The binder covers a patch of Flowering-promoting factor 1-like protein 1 where a leucine- and proline-bearing loop, nearby strands and one face of a helix offer hydrophobic side chains among a few charged ones.

Target sequence: MSVWVFNSNGVITTQNASKRKALVHLPTGQVVSSYSSLEQILRELGWERYYEGESDLYQFHKHSSIDLISLPRDFSRFSSVYMYDIVIKNPNIFHVRDV

Starting antibody Fv: VH: EVQLVESGGGLVQPGGSLRLSCAASGFTFWLWPANWVRQAPGKGLEWVGEIKWKLNNYTTHYAESVKGRFTISRDDSKNSLYLQMNSLKTEDTAVYYCARILTLVPPDSDEDLFKDPWGQGTTVTVSS VL: DIVMTQTPLSLSVTPGQPASISCKSSQSLVNEQGFTLLNWVLQKPGQSPQRLIYEASNRDSGVPDRFSGSGSGTDFTLKISRVEAEDVGVYYCMQIYNLITFGQGTKLEIK

Predicted complex (target, then binder):
Amino acid sequence: MSVWVFNSNGVITTQNASKRKALVHLPTGQVVSSYSSLEQILRELGWERYYEGESDLYQFHKHSSIDLISLPRDFSRFSSVYMYDIVIKNPNIFHVRDV
Amino acid sequence: EVQLVESGGGLVQPGGSLRLSCAASGFTFWLWPANWVRQAPGKGLEWVGEIKWKLNNYTTHYAESVKGRFTISRDDSKNSLYLQMNSLKTEDTAVYYCARILTLVPPDSDEDLFKDPWGQGTTVTVSS
Amino acid sequence: DIVMTQTPLSLSVTPGQPASISCKSSQSLVNEQGFTLLNWVLQKPGQSPQRLIYEASNRDSGVPDRFSGSGSGTDFTLKISRVEAEDVGVYYCMQIYNLITFGQGTKLEIK
Repeated sequence: MSVWVFNSNGVITTQNASKRKALVHLPTGQVVSSYSSLEQILRELGWERYYEGESDLYQFHKHSSIDLISLPRDFSRFSSVYMYDIVIKNPNIFHVRDV
Repeated sequence: EVQLVESGGGLVQPGGSLRLSCAASGFTFWLWPANWVRQAPGKGLEWVGEIKWKLNNYTTHYAESVKGRFTISRDDSKNSLYLQMNSLKTEDTAVYYCARILTLVPPDSDEDLFKDPWGQGTTVTVSS
Repeated sequence: DIVMTQTPLSLSVTPGQPASISCKSSQSLVNEQGFTLLNWVLQKPGQSPQRLIYEASNRDSGVPDRFSGSGSGTDFTLKISRVEAEDVGVYYCMQIYNLITFGQGTKLEIK
């Protein structure tokens, strides 16, 4: 439930805006709190940095796939949209939780 | 189907050694920490120890009752977890379970992977 | 060293009647993000343990709604609103906040 997916009337639900989303790495039970820790997890899952894309993005790809994970460079902009993309591309490994 | 199957239990004398194995199938074993839990006859469950995964350098932790005598290891290429038990005592007599236990559970999931699979157990008897 | 204390250690219940099991931890089980890291586990006769409740109050899929968990911090309760014959076994609370510790177990029997 991302606060920024609802653009139809421009009304922001303040209850949704007060709730943060967190990406949980299920094997460790830990919240992903930095790109440094996320990159380590993704590398163990077979992802590698992808440098041939947009220079303003922080991107990963897998050798065996055309899939691309594209993240904002600044971790402070790491929102639920990106978290759900990571969940879908890594089945049964991550979960998005309200915190 | 997610399964954990223990083996290697048996009768051993005090001071002896025994190695237990746990074979994992139906999930990507190398991504997950793993645990040993035991249950002495007529007693409750007792956590024995854990081993983390590769990113955590396979760090292990043990209950005080077994520290220094038991060693947990894993071979991810064989989807296997091990418990090496040395200097066995009569109080180590128990059924030994391997288990994959989640700290945080995805809500409303029916996935067998998220239901904390346990093996059926293997019996260790330490007796003169 | 988190100590988990269950009461009672044994319960004998007439079918259809409620049951209640208490679990106390020696320290708070609420982590930095506000998650309560306490599970309830059932071991039915002749079976391996199975999780019933996670994070103090969430039923696992397939667990009947007559089971409910409550509590936060250090005091937790598992309730069965109407005990059935299939509910017999030993119930454990289990903390996963720091390593893993079980309560002593509560044996539920039908009388």

Numbering runs sequentially along each chain. H: and L: mark the binder's heavy and light chains, and target residues have no prefix. All structures and binding effects here are computed, not measured, and may be mistaken.

## Mutant 1: H:L55M

How would you classify H:L55M in CDR-H2: enhancing, neutral or detrimental?

Result: Neutral, by prediction, so the start remains our working design. Leucine rests against Gln40, Ile41 and Glu44 of the helix. Methionine, similarly hydrophobic, keeps the first two, and the H:Lys54 salt bridge to Glu44 disappears at no evident cost.

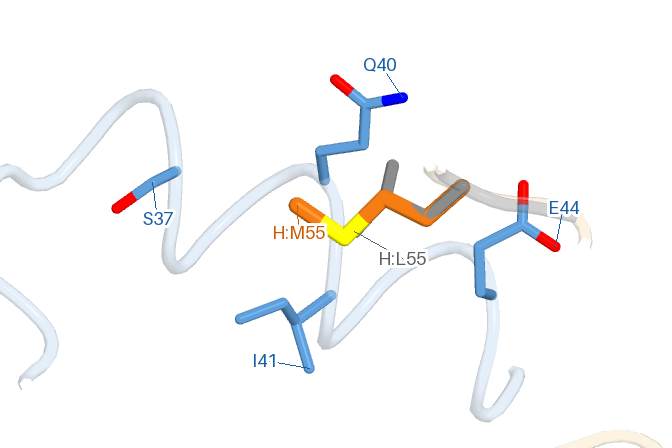
H:L55M beside Gln40, Ile41 and Glu44, with the old side chain gray, the new one orange and target residues blue. Each close-up shows one of several predicted models, with close polar atoms joined by dashes; the text goes by what most predictions agree on, which may be fewer bonds.

## Mutant 2: H:L102W

After H:L102W in CDR-H3, does binding go down?

Result: Yes, predicted binding falls sharply. Leucine lies against Leu26, whereas the tryptophan mutant cannot be placed reliably on the target. The double ring may simply be too large.

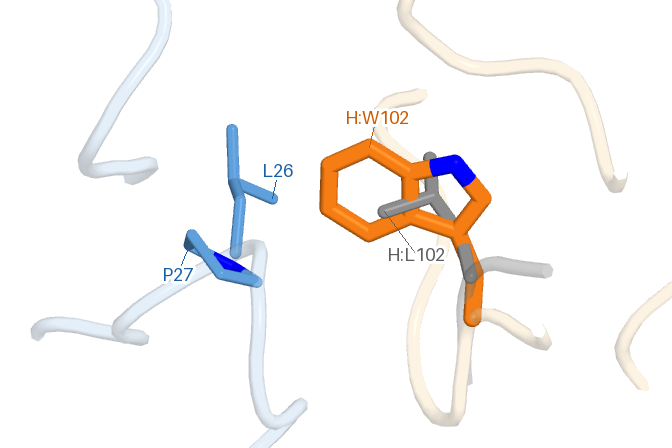
H:L102W near Leu26 and Pro27.

## Mutant 3: L:Q33Y

Does L:Q33Y in CDR-L1 tend to improve binding or spoil it?

Result: It is predicted to improve it, and joins the working design. Glutamine touches only Val31, while tyrosine also reaches Val99. A broad ring probably covers these two nonpolar side chains better than an amide can.

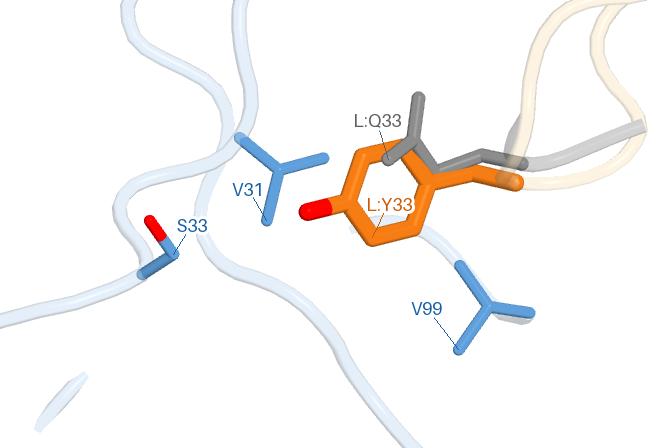
L:Q33Y with Val31, Ser33 and Val99.

## Mutant 4: H:W30R

Assume H:W30R is introduced in CDR-H1. Is binding predicted to drop?

Result: No, it is predicted to rise, and we keep the substitution. Tryptophan merely leans on Glu44. Arginine, a positively charged hydrogen-bond donor, forms a salt bridge with that glutamate and a hydrogen bond to its backbone.

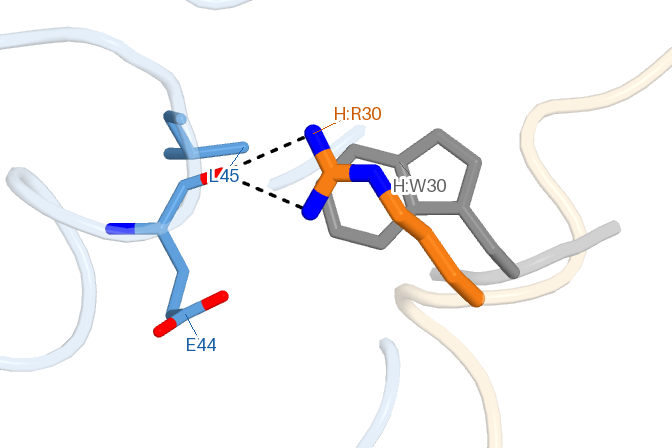
H:W30R beside Glu44 and Leu45.

## Mutant 5: H:P106T

Would H:P106T in CDR-H3 bind better or worse than the working design?

Result: Worse, in the model. Proline touches Leu26 and His95, but threonine keeps only His95. H:Trp32 also loses Leu26, although L:Phe35 gains Val24. Proline's rigid ring may help shape the binder around Leu26.

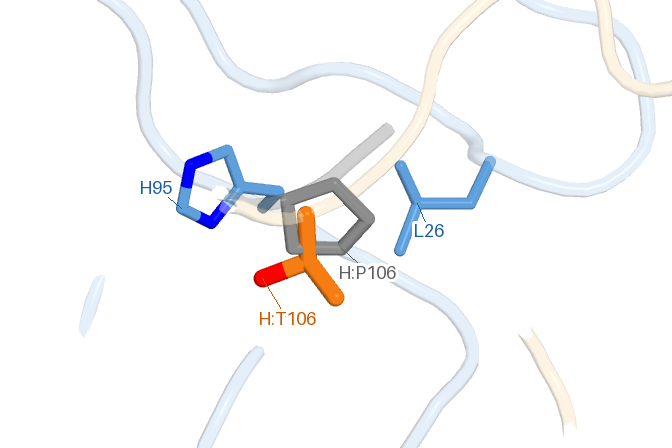
H:P106T with Leu26 and His95.

## Mutant 6: H:L102I

Is H:L102I enhancing, neutral or detrimental?

Result: Detrimental to predicted affinity. In the working design this leucine only grazes Leu26, and isoleucine does the same, so the contacts do not explain the loss.

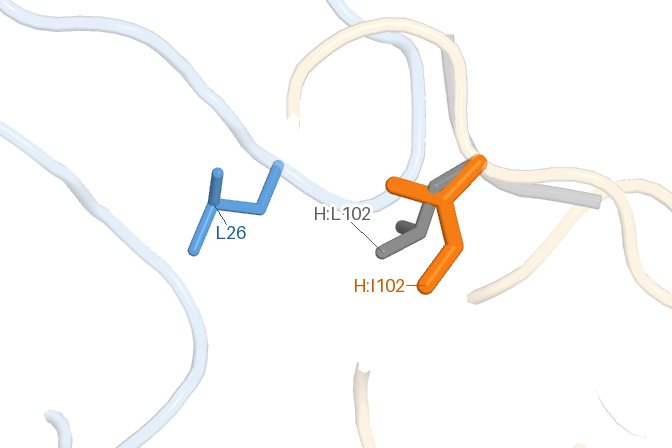
H:L102I next to Leu26.

## Mutant 7: H:W32F + H:K54F

Does binding fall after H:W32F + H:K54F, in CDR-H1 and CDR-H2?

Result: Yes, it is predicted to fall steeply. Beforehand, H:Trp32 covers Leu26 and Pro27, and H:Lys54 pairs its charge with Glu44. With a smaller ring at one site and no charge at the other, no dependable complex emerges. We cannot divide the blame.

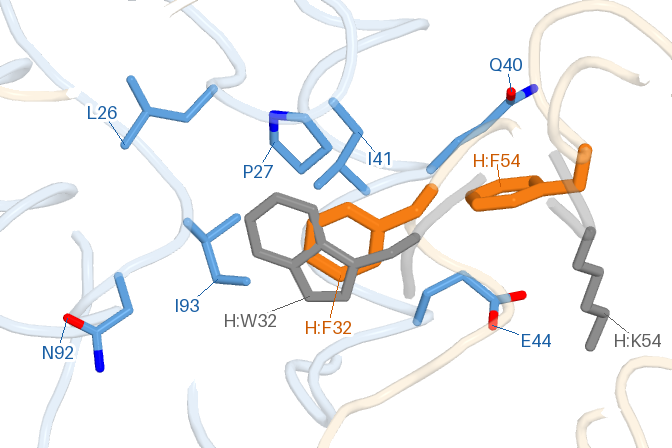
H:W32F + H:K54F among target residues including Leu26, Pro27 and Glu44.

## Mutant 8: H:R30H

Should we expect H:R30H to help binding or harm it?

Result: It is expected to harm it. Arginine's salt bridge and backbone hydrogen bond to Glu44 both vanish, and histidine finds no lasting contact. Shorter and mostly neutral, it probably lacks the reach.

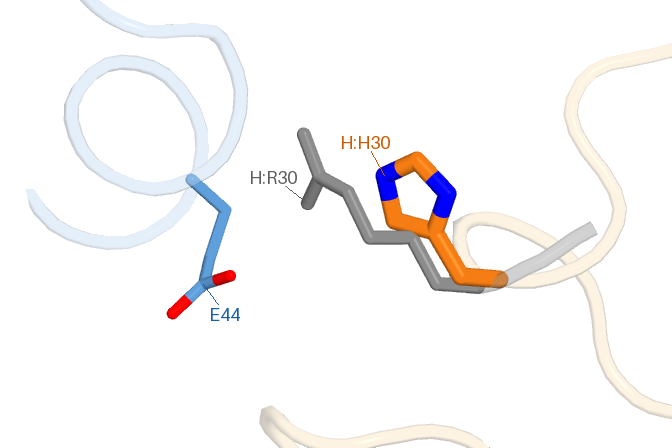
H:R30H near Glu44.

## Mutant 9: H:R30N + H:L31I

Suppose we make H:R30N + H:L31I. Does predicted binding drop?

Result: Yes, by a lot. Asparagine gives up arginine's hold on Glu44, and isoleucine meets Ile93 where leucine met Leu45. H:Trp53 also trades Thr28 for Pro27, and H:Lys54 loses its salt bridge. Either substitution could be responsible.

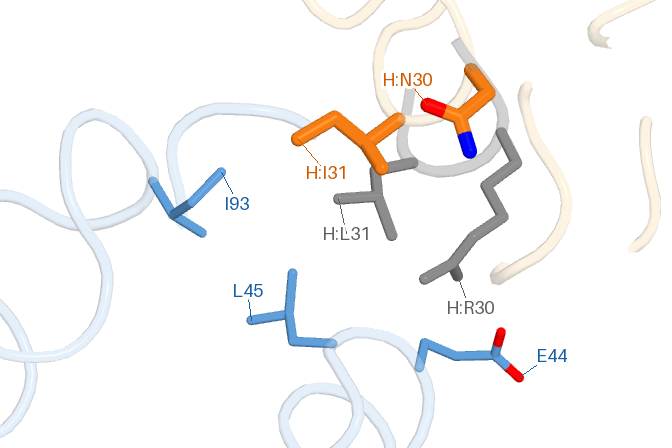
H:R30N + H:L31I with Glu44, Leu45 and Ile93.

## Mutant 10: H:W53M + L:Y33W

Would H:W53M + L:Y33W bind better or worse than the working design?

Result: Far better, by prediction, and both substitutions carry forward. H:Trp53 touches His25, Thr28, Ile41 and Glu44, whereas the slimmer methionine settles on Pro27 and Thr28. L:Trp33 keeps tyrosine's Val31 and Val99 contacts, and L:Phe35 gains Val31.

Notice that H:Arg30 and H:Lys54 both lose their salt bridges to Glu44. A better nonpolar fit may outweigh them, though neither substitution can be credited alone.

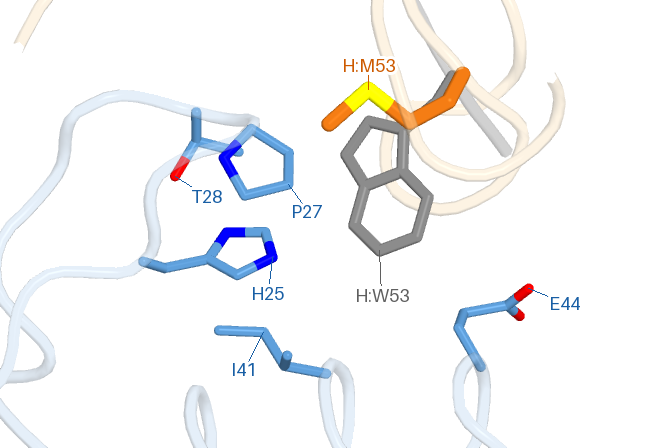
H:W53M with His25, Pro27, Thr28, Ile41 and Glu44.

## Mutant 11: H:P33S + H:L104D

Where does H:P33S + H:L104D belong: enhancing, neutral or detrimental?

Result: Strongly detrimental, as computed. Proline sits against Pro27, which serine only brushes. Aspartate retains leucine's Val24 contact and adds Gly29, while H:Thr103 loses Gly29 and L:Phe35 gains Val24. Both substitutions put polar groups against nonpolar surface, a plausible cost.

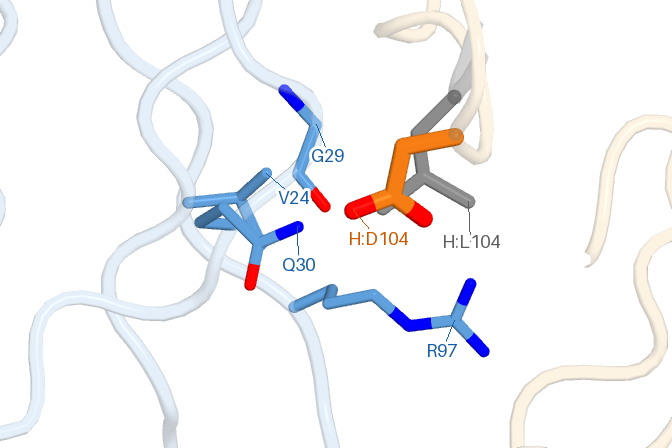
H:L104D near Val24, Gly29, Gln30 and Arg97.

## Mutant 12: H:P33F

With H:P33F, does binding go down?

Result: Yes, modelled binding goes down. Phenylalanine contacts Thr28 in place of proline's partner Pro27, and L:Phe35 loses Val31. Being hydrophobic is apparently not enough here, and proline's compact shape may matter.

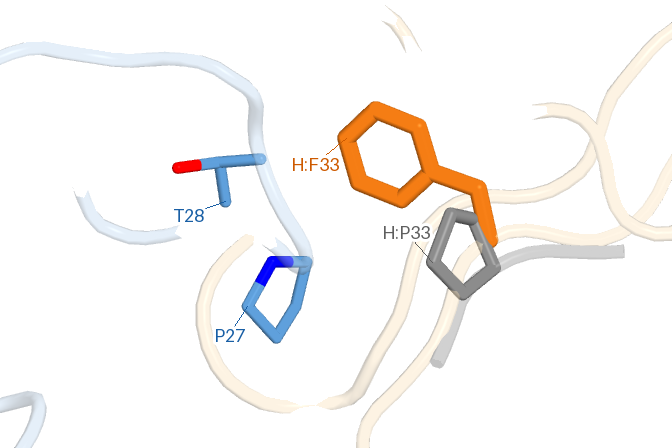
H:P33F beside Pro27 and Thr28.

## Mutant 13: H:L31I + H:L55W

Does H:L31I + H:L55W tend to improve binding or spoil it?

Result: It is predicted to spoil it badly. Isoleucine exchanges leucine's packing against Leu45 for glancing contacts. Tryptophan keeps Gln40 and Glu44 and adds a backbone hydrogen bond with Gln40, but loses Ile41. H:Met53, H:Lys54 and L:Phe35 each lose a contact, suggesting a wider misfit that the restored H:Arg30 salt bridge cannot offset.

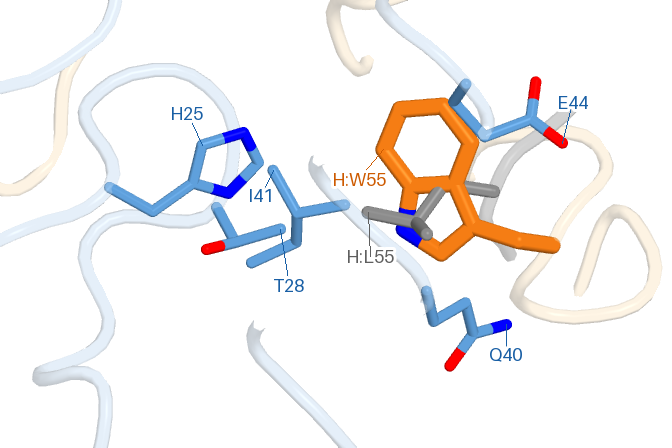
H:L55W with target residues including Gln40, Ile41 and Glu44.

## Mutant 14: H:K54L + H:L55Q

Assume H:K54L + H:L55Q is introduced. Is binding predicted to drop?

Result: Yes, it is. Packing against Glu44 at H:54, and against Gln40, Ile41 and Glu44 at H:55, fades to light touches, and H:Met53 leaves Thr28. The H:Arg30 salt bridge again returns, so close packing seems to count for more than that charge pair.

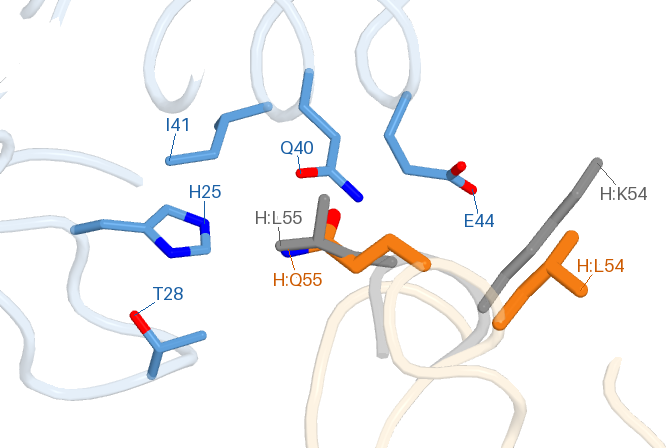
H:K54L + H:L55Q near Thr28, Gln40, Ile41 and Glu44.

## Mutant 15: H:F114W

Would H:F114W in CDR-H3 bind better or worse than the working design?

Result: Neither. Predicted binding is about the same, and phenylalanine stays. Both rings lie against Leu26 and Asn92, so there appears to be room for extra bulk but no reward.

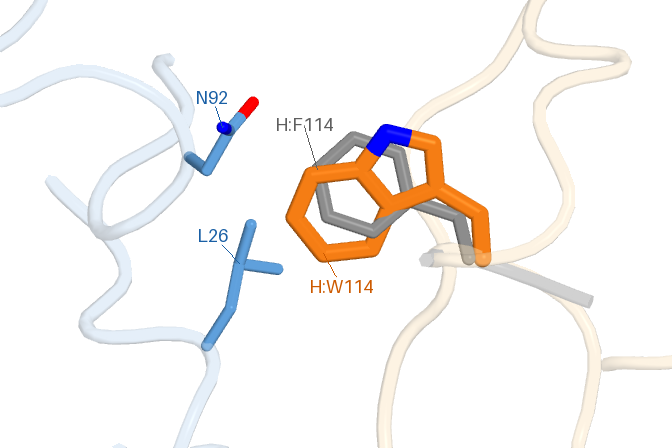
H:F114W beside Leu26 and Asn92.

## Mutant 16: H:F114S + L:W33G

How would you class H:F114S + L:W33G: enhancing, neutral or detrimental?

Result: Detrimental, in the prediction. Serine loses phenylalanine's Leu26 and Asn92 contacts. Glycine leaves Val31 and scarcely reaches Val99, and L:Phe35 loses both valines. H:Asp112 gains packing and a hydrogen bond with Asn92, apparently too little to replace two aromatic side chains.

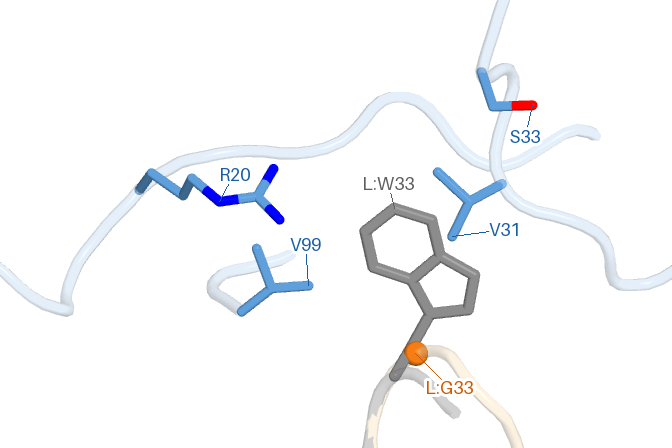
L:W33G with Arg20, Val31, Ser33 and Val99.

## What does this target want?

The best design overall is mutant 10, which differs from the start by H:W30R + H:W53M + L:Q33W. It is predicted to bind far better, through a confidently modelled interface.

Final sequence: VH: EVQLVESGGGLVQPGGSLRLSCAASGFTFRLWPANWVRQAPGKGLEWVGEIKMKLNNYTTHYAESVKGRFTISRDDSKNSLYLQMNSLKTEDTAVYYCARILTLVPPDSDEDLFKDPWGQGTTVTVSS VL: DIVMTQTPLSLSVTPGQPASISCKSSQSLVNEWGFTLLNWVLQKPGQSPQRLIYEASNRDSGVPDRFSGSGSGTDFTLKISRVEAEDVGVYYCMQIYNLITFGQGTKLEIK

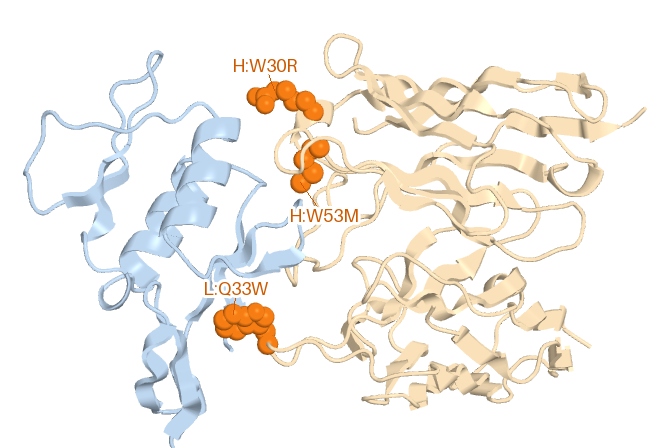
The final complex, with the target pale blue, the binder pale orange and the side chains that differ from the start as orange spheres.

Around Leu26 and Pro27, the predictions favor closely fitted nonpolar side chains: H:Trp32, prolines at H:33 and H:106, and phenylalanine or tryptophan at H:114. Leucine is preferred at H:102, despite little direct contact. Over Val31 and Val99 they favor a large aromatic at L:33, with the best result from tryptophan together with H:Met53. Nearby, H:Leu104 covers Val24 and L:Glu55 pairs with Arg97, though the latter is never varied.

Along the helix, they favor H:Arg30 reaching the Glu44 backbone, H:Leu31 on Leu45, H:Lys54 on Glu44, and leucine or methionine at H:55. Support for H:31, H:32, H:54 and H:104 comes only from paired substitutions.

The predictions argue against bulky rings at H:33 or H:102, shorter side chains at H:30, polar replacements at nonpolar contacts, and giving up packing for a salt bridge to Glu44.